A single phenylalanine, held out on a loop beside a strand-built surface, is the most distinctive residue of this binding site. It belongs to the target, a cupin 2 conserved barrel domain protein from Mycolicibacterium. The binder is a 92-residue helical minibinder.

Target sequence: MEIINLPRSSLDGDGFGSRGIAMCSISGLDADLEARVHIAWCESHGVLGCHRAGRHQLFAIISGSGWVAGADGVRVPVSVGQAALWSPGEMHESGSENGMTVLIVASDRPFH

Starting binder: SRRIRRLRRRLRRLRRQLQRAESREERRRLRRQIRDVARQILEEKGMELPESDLSIIADSGMLEQFFDEVSQAKDPAAVRRRAKNYILLGKI

A model of the two together, with the target as the first chain:
């Protein structure tokens, strides 16, 4: 058994309006992986800036609460135990007033 | 610019094929081809990226927007600055 610290990288200044977001790429970034797995930490008033998904994306709220938006841009409140599913190429955005922690899975295959 | 337009058409076709791919081996092969085409477009603009960064950009949902910006860029430094933005976000 080995204990590690999860490295965090800020998304601030990404050119897409992200603010108060840190991320860890848990799975690594090998392009041949069938899925990529990340943790995102969203601060109070944080925003993950609007962009198109590359793969099928599951965006699961692990702690806290926030909002998510898909192709129609309509913000939907989400809380712990819920997830957003976004399709490849879908414009999507998310954020939180009081903070949230999110598990992100970008998959070659659709969820469900 | 003609070469870049041809390469971008090929890139769009490969991306459509990738979306339809049903096996890991086919997706792996298509991703290699997409990276090769993306590299050639950047080389036409006098730029190269590390393979890991190229993989992130090539897999991004923002790929078309990135190459729109590359086509409008005046020099390699502008292209490098734009690539950093897409590498940061293109992980998701």
């Amino acid at each position: 058994m080995e204990i590690i610290n999860l490295p965090r990288s800020s998304l601030d200044g990404d050119g897409f309006g992200s603010r108060g977001i840190a991320m860890c790429s848990i799975s690594g970034l090998d392009a041949d992986l069938e899925a990529r797995v990340h943790i995102a930490w969203c601060e109070s008033h944080g925003v993950l800036g609007c962009h198109r998904a590359g793969r099928h994306q599951l965006f699961a709220i692990i702690s806290g609460s926030g909002w998510v938006a898909g192709a129609d841009g309509v913000r939907v409140p989400v809380s712990v135990g819920q997830a957003a599913l976004w399709s490849p190429g879908e414009m999507h955005e998310s954020g939180s007033e009081n903070g949230m922690t999110v598990l992100i899975v970008a998959s070659d295959r659709p969820f469900h | 610019s003609r070469r870049i337009r041809r390469l971008r058409r090929r890139l769009r076709r490969l991306r459509r094929q990738l979306q339809r791919a049903e096996s890991r081996e086919e997706r792996r092969r298509l991703r290699r081809q997409i990276r090769d085409v993306a590299r050639q477009i950047l080389e036409e603009k006098g730029m190269e990226l590390p393979e890991s960064d190229l993989s992130i950009i090539a897999d991004s949902g923002m790929l078309e927007q990135f190459f729109d910006e590359v086509s409008q860029a005046k020099d390699p430094a502008a292209v490098r600055r734009r690539a950093k933005n897409y590498i940061l976000l293109g992980k998701i």

That phenylalanine is F16. Near it on the target lie greasy side chains (L11, M23, L48, I104), acids (D14, D32, E34, D108) and arginines (R36, R52, R55). At the start, arginines on binder helix 2 faced the acids, while helix 5 and the loop after it covered F16 and the greasy patch. The structures and binding effects described here were all computed from structure-based predictions; none was measured. Each trial was compared with the parent sequence, meaning the best design so far.

In trial 1, the I56->T variant's binding to the target was predicted to underperform the parent sequence by a wide margin, so the mutation was dropped. I56, on binder helix 3, had rested against target L29. The replacement threonine could not be placed with confidence. Its smaller, more polar side chain probably suited greasy L29 less well, though that one contact hardly explains so large a drop.

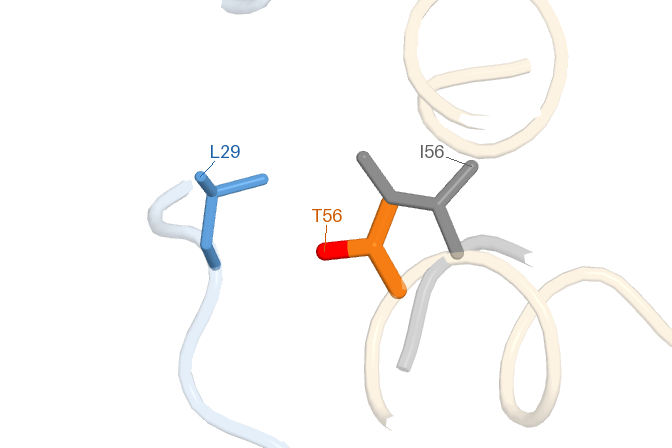
Close-up of I56->T, with the old side chain in gray, the new one in orange and target residue L29 in blue. Dashes in these pictures mark polar contacts in a single prediction; only those that persist from model to model count as bonds in the text.

Trial 2 combined L11->V, S55->A, I56->L and K91->M. The variant, modelled in complex with the target, was seemingly a stronger binder, and it became the parent sequence. On helix 5, K91 had lain along target L29; M91 instead met M23 and H38, keeping its backbone hydrogen bond to H38. L56 still covered L29, A55 stayed lightly against A31, and position 11 touched nothing steadily. An uncharged methionine plausibly suits greasy M23 better than lysine, but the four mutations were not separated.

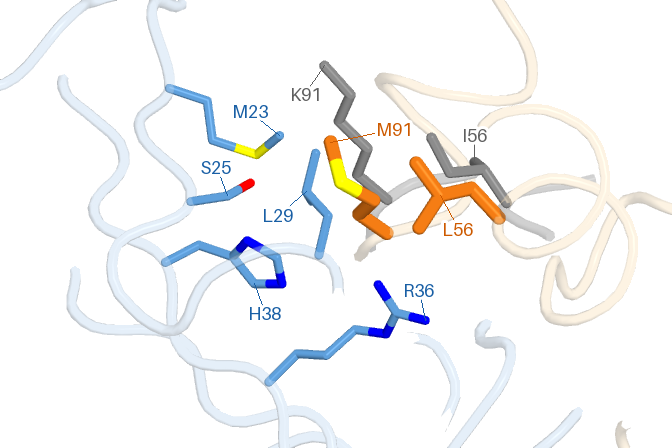
Close-up of K91->M and I56->L beside target residues M23, S25, L29, R36 and H38.

Carrying I92->M in trial 3, the binder was probably weaker than the parent sequence, which was kept. I92, in the loop after helix 5, had nestled against target M23, H38, L48 and I104. M92 kept the backbone hydrogen bonds to H51, Q57 and H92, but its side chain shifted to L11, L48 and H51. The longer, more flexible methionine perhaps filled this spot less well.

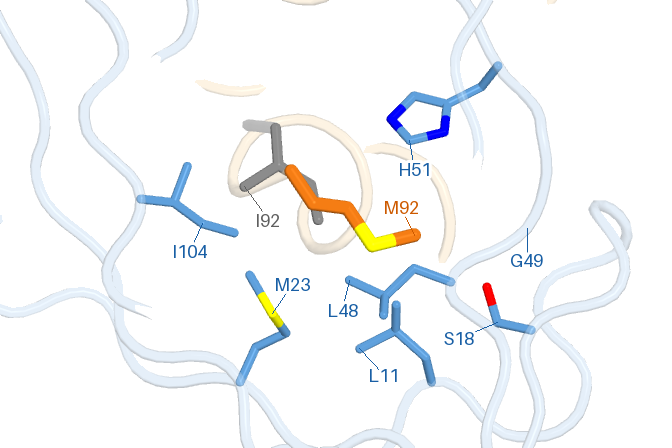
Close-up of I92->M, with target residues including L11, M23, L48, H51 and I104.

Binding to the target after R8->K, E43->R and M62->D in trial 4 was predicted to be improved, tentatively, and all three mutations were carried forward. Positions 8 and 43 had no steady target contact before or after. M62, in a loop, had covered F16, H51 and R52. D62 kept F16 and R52, and its side chain gained a hydrogen bond to the backbone of R52. A negative charge beside positive R52 may have helped, although the mutations were tested only together.

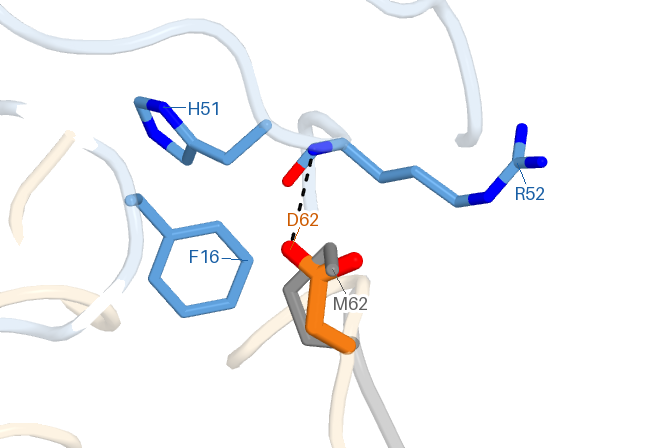
Close-up of M62->D beside target residues F16, H51 and R52.

For trial 5, the variant with R27->N, A55->V and L88->W had a predicted affinity loss, leaving the parent sequence in place. R27, on helix 2, had formed salt bridges with target E34 and D108; N27 only grazed D108. V55 still met A31, and W88 still covered S9 and L11. Losing a positive charge opposite two acids is a likely contributor, but the trial cannot isolate it.

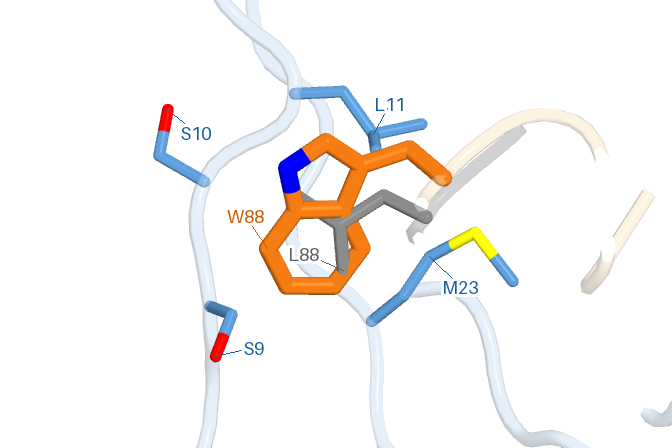
Close-up of L88->W beside target residues S9, S10, L11 and M23.

The verdict on R27->F, A55->G, L88->F and L89->K in trial 6 was unchanged binding, as predicted, and the set was not carried forward. F27 gave up both salt bridges but lay against D108 and R109. G55 merely brushed A31 and R36. F88 reached L11, D14 and F16, while K89 kept F16 and H51. Gains and losses may have balanced, so losing R27's charge need not always show up as a net loss.

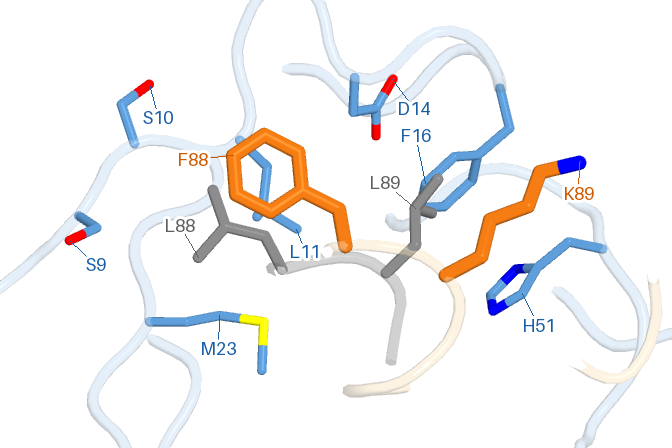
Close-up of L88->F and L89->K, with target residues including L11, D14, F16 and H51.

In trial 7, the R31->S variant's binding to the target was predicted to parallel that of the parent sequence, which stayed unchanged. R31, on helix 2, had paired with target D108 while sitting close to like-charged R55. S31 made no steady contact. Losing the attraction to D108 may have been offset by relief from R55, and nearby R32 picked up a salt bridge with D32.

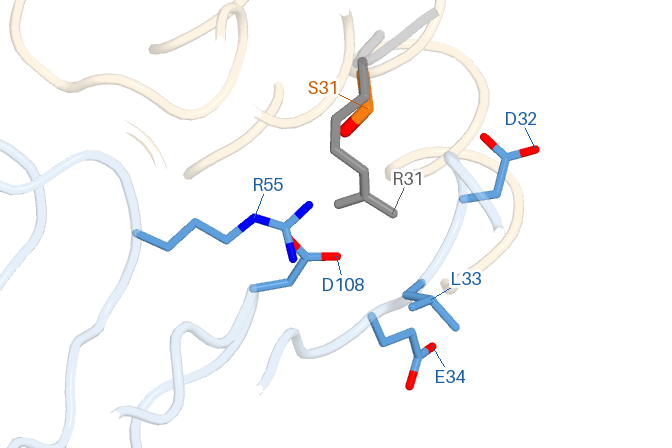
Close-up of R31->S beside target residues D32, L33, E34, R55 and D108.

The Y86->N variant of trial 8, modelled in complex with the target, was seemingly a weaker binder, and the mutation was set aside. Y86, on helix 5, had stacked its bulk against F16; N86 touched nothing steadily. Binder residues D62 and Q65 also lost their contacts with F16. A small polar side chain is probably a poor substitute for an aromatic one against phenylalanine.

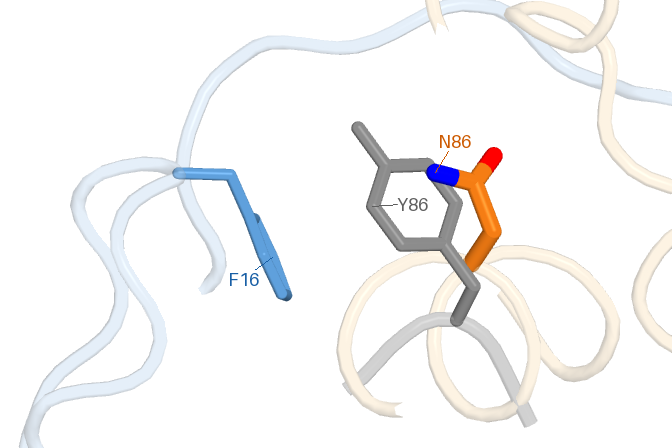
Close-up of Y86->N beside target residue F16.

Carrying L88->K in trial 9, the binder was probably no different from the parent sequence, and the mutation was not kept. L88, on helix 5, had covered target S9 and L11. K88 held on to L11, moved against D14 and gave a side-chain hydrogen bond to the backbone of D12. Lysine's attraction to this acidic stretch may have made up for the lost greasy contact.

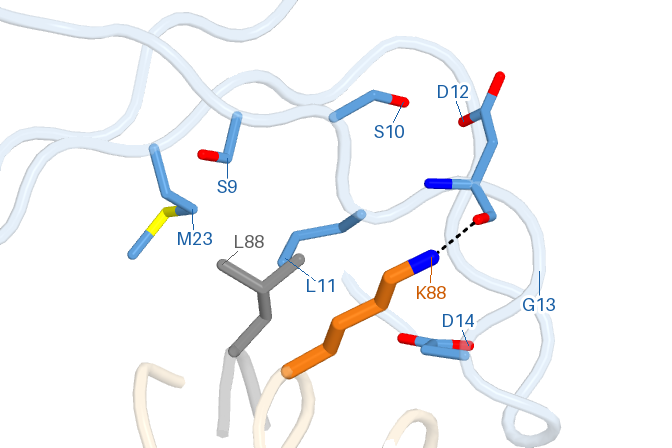
Close-up of L88->K, with target residues including S9, L11, D12 and D14.

Binding to the target after R28->I in trial 10 was predicted to be unchanged, tentatively, so the parent sequence stood. R28, on helix 2, had both covered D32 and formed a salt bridge with it. I28 kept only the packing. Binder R32 now paired with D32, which may explain why the lost charge cost so little.

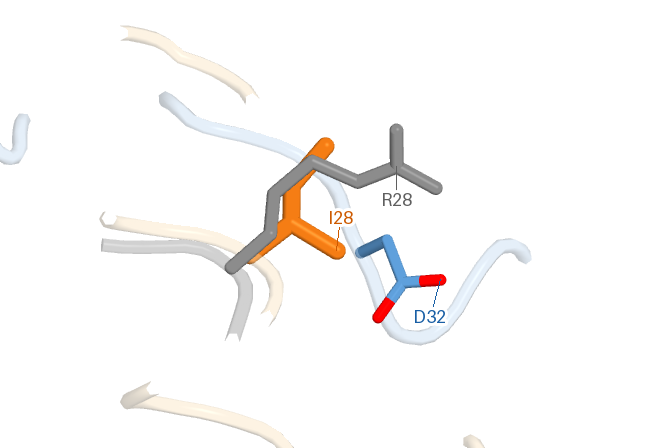
Close-up of R28->I beside target residue D32.

For trial 11, the Q65->N variant had predicted affinity parity with the parent sequence, and it was not adopted. Q65, on helix 4, had leaned on F16; the shorter N65 hardly reached it. Elsewhere, binder R82 gained a salt bridge with target D14, while N85 lost its hydrogen bond to the backbone of G13. The contact from Q65 was perhaps worth little, or its loss was compensated.

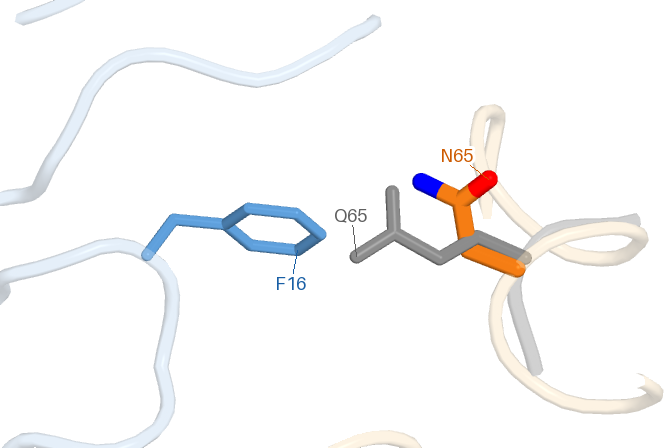
Close-up of Q65->N beside target residue F16.

The verdict on I92->T in trial 12 was improved binding, as predicted, and T92 entered the parent sequence. The threonine kept isoleucine's contacts with target M23, L48 and H51 and the backbone hydrogen bonds to H51, Q57 and H92. Its side chain added a hydrogen bond to Q57. As the only mutation, it can take the credit: a compact side chain with a polar group probably suited this mixed greasy and polar spot.

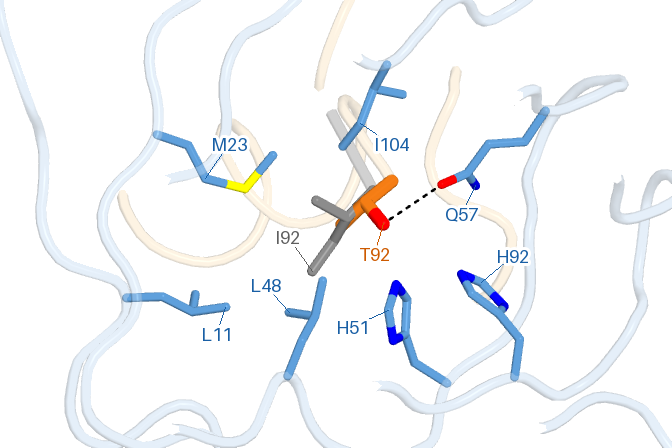
Close-up of I92->T, with target residues including M23, L48, H51 and Q57.

In trial 13, the variant with R27->L, E51->V and T92->I was predicted to underperform the parent sequence, and none of its mutations was kept. L27 still lay against D108 but lost the salt bridges to E34 and D108. V51 settled on A31. I92 kept its packing and backbone bonds but not the side-chain bond to Q57. Since this last mutation undid the previous gain, it probably contributed; the share due to L27 is unknown.

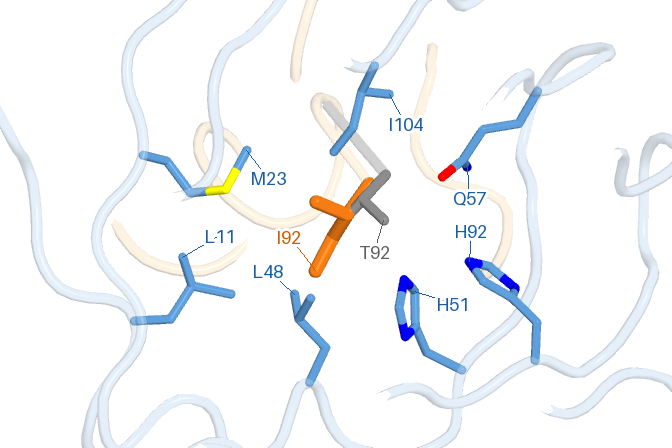
Close-up of T92->I, with target residues including M23, L48, H51 and Q57.

The L89->K variant of trial 14, modelled in complex with the target, was seemingly a weaker binder, and leucine was retained. L89, on helix 5, had covered target L11, F16 and H51; K89 kept only F16 and H51. A charged side chain probably fits this greasy surface less comfortably. The same mutation had sat in the unchanged group of trial 6, where its own effect was hidden.

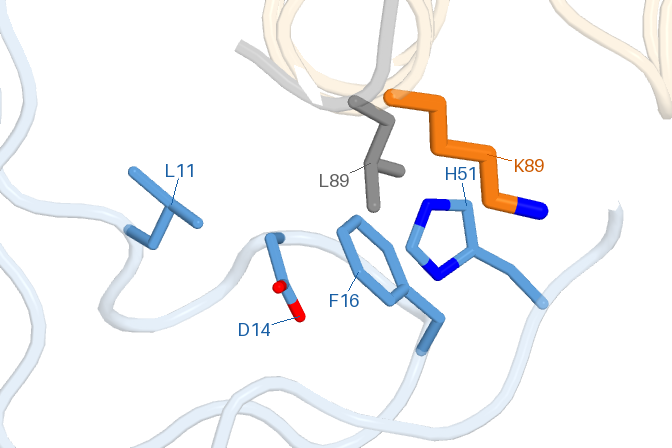
Close-up of L89->K beside target residues L11, D14, F16 and H51.

Carrying R27->A, E51->V, A55->K and D59->E in trial 15, the binder was probably weaker than the parent sequence, which was kept. A27 lost both salt bridges. V51 had no steady contact. K55 gained a salt bridge with D32 and hydrogen bonds to the backbone of D30 and A31, but crowded like-charged R36. E59 preserved the salt bridges to R36 and R55. The lost charge at 27 and the repulsion at 55 are both plausible causes, not separable here.

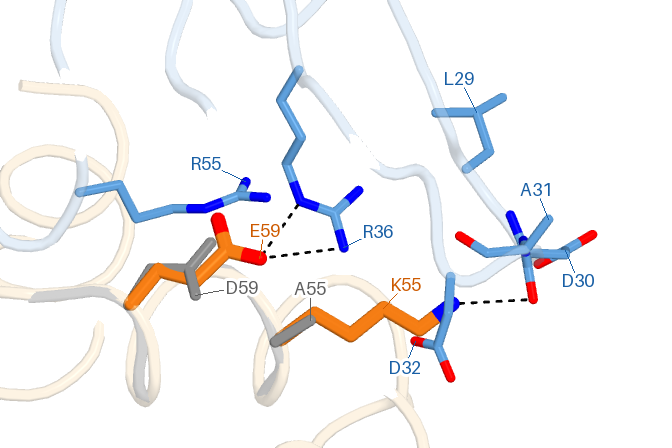
Close-up of A55->K and D59->E, with target residues including A31, D32, R36 and R55.

Binding to the target after L88->S in trial 16 was predicted to be reduced, tentatively, and the mutation was rejected. L88 had by now spread over S9, S10, L11 and M23; S88 touched only L11. Serine is probably too small and polar to cover this patch, whereas the longer lysine of trial 9 had found other partners.

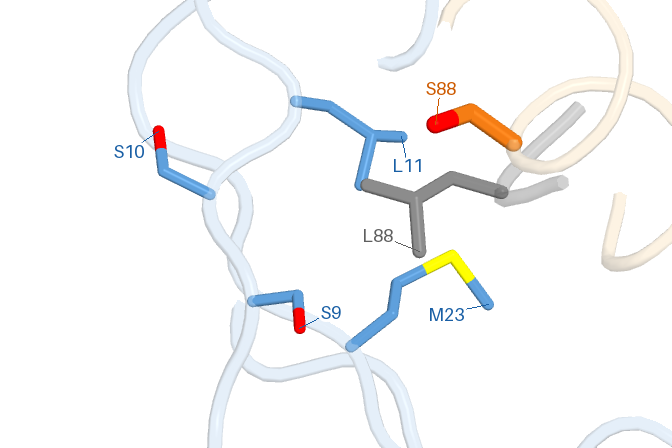
Close-up of L88->S beside target residues S9, S10, L11 and M23.

For trial 17, the D62->E variant had predicted affinity parity, and D62 remained in the parent sequence. E62 kept the packing on F16 and R52 and the hydrogen bond to the backbone of R52, and added contact with H51. Both side chains carry the same negative charge, which probably explains the similar result.

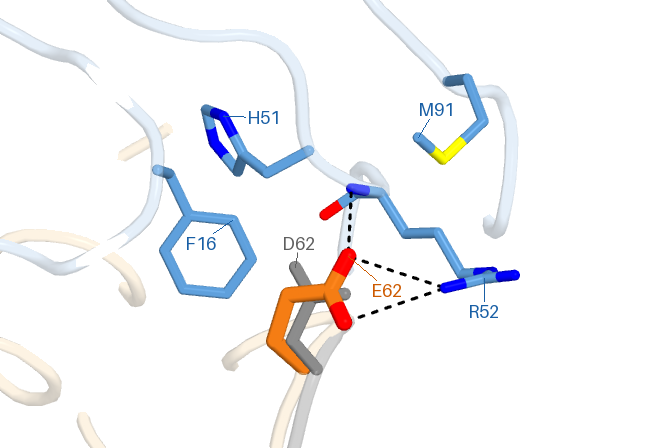
Close-up of D62->E beside target residues F16, H51, R52 and M91.

The verdict on L56->K, D62->G and K84->A in trial 18 was strongly reduced binding, as predicted, and all three were discarded. L56 had only grazed R36 and H38, and K56 only grazed S25. G62 lost every steady contact with F16 and R52. A84 lost the side-chain hydrogen bond that K84 had made to the backbone of S10. Removing two anchoring side chains probably hurt, but no single mutation can be blamed.

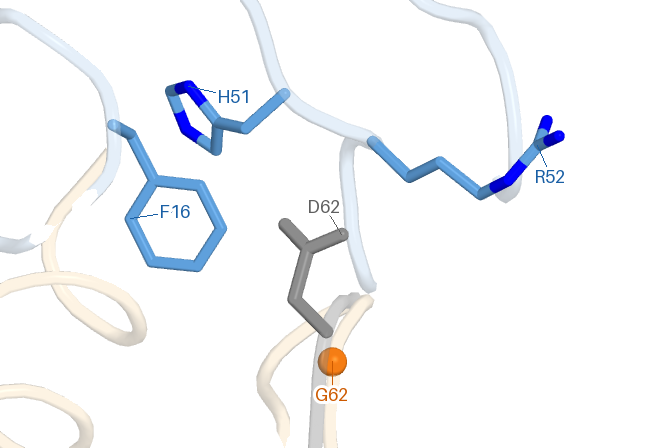
Close-up of D62->G beside target residues F16, H51 and R52.

The best design overall was the one reached in trial 12, predicted to bind far better than the starting binder. It carries L11->V, S55->A, I56->L, K91->M, R8->K, E43->R, M62->D and I92->T.

Final binder: SRRIRRLKRRVRRLRRQLQRAESREERRRLRRQIRDVARQILREKGMELPESDLALIADSGDLEQFFDEVSQAKDPAAVRRRAKNYILLGMT

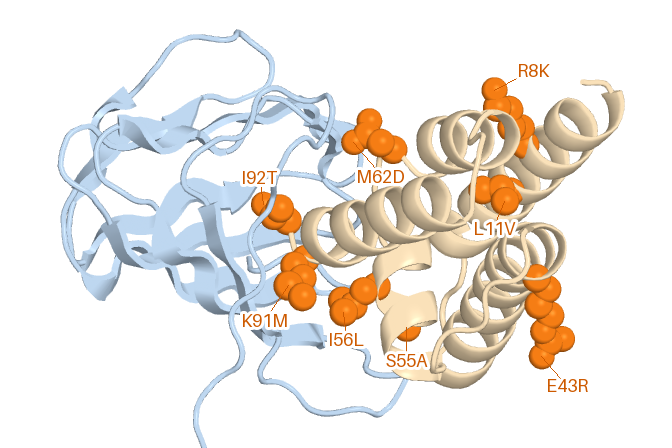
The whole final complex, with the target in pale blue, the binder in pale orange and the side chains that differ from the start as orange spheres.

What does this target want from a binder? The predictions favor an aromatic side chain at binder position 86 against F16, and a leucine at 89 over L11, F16 and H51. Position 88 needs reach: leucine or lysine served, serine did not. At 92, a compact threonine that covers M23 and L48 while bonding to Q57 was favored over isoleucine, and isoleucine over methionine. An acid at 62, aspartate or glutamate, suits R52. Methionine at 91 came with a gain, but only in company.

Around the target's acids, positive charge on helix 2 makes sense, yet single losses at 28 and 31 were tolerated. Arginine at 27 looks worth keeping, though its replacements were always tested in groups, one of them neutral. On helix 3, a greasy residue at 56 seems the safer choice beside L29. The predictions advise against small polar side chains where F16 or L11 needs covering, and suggest caution about placing positive charge near R36.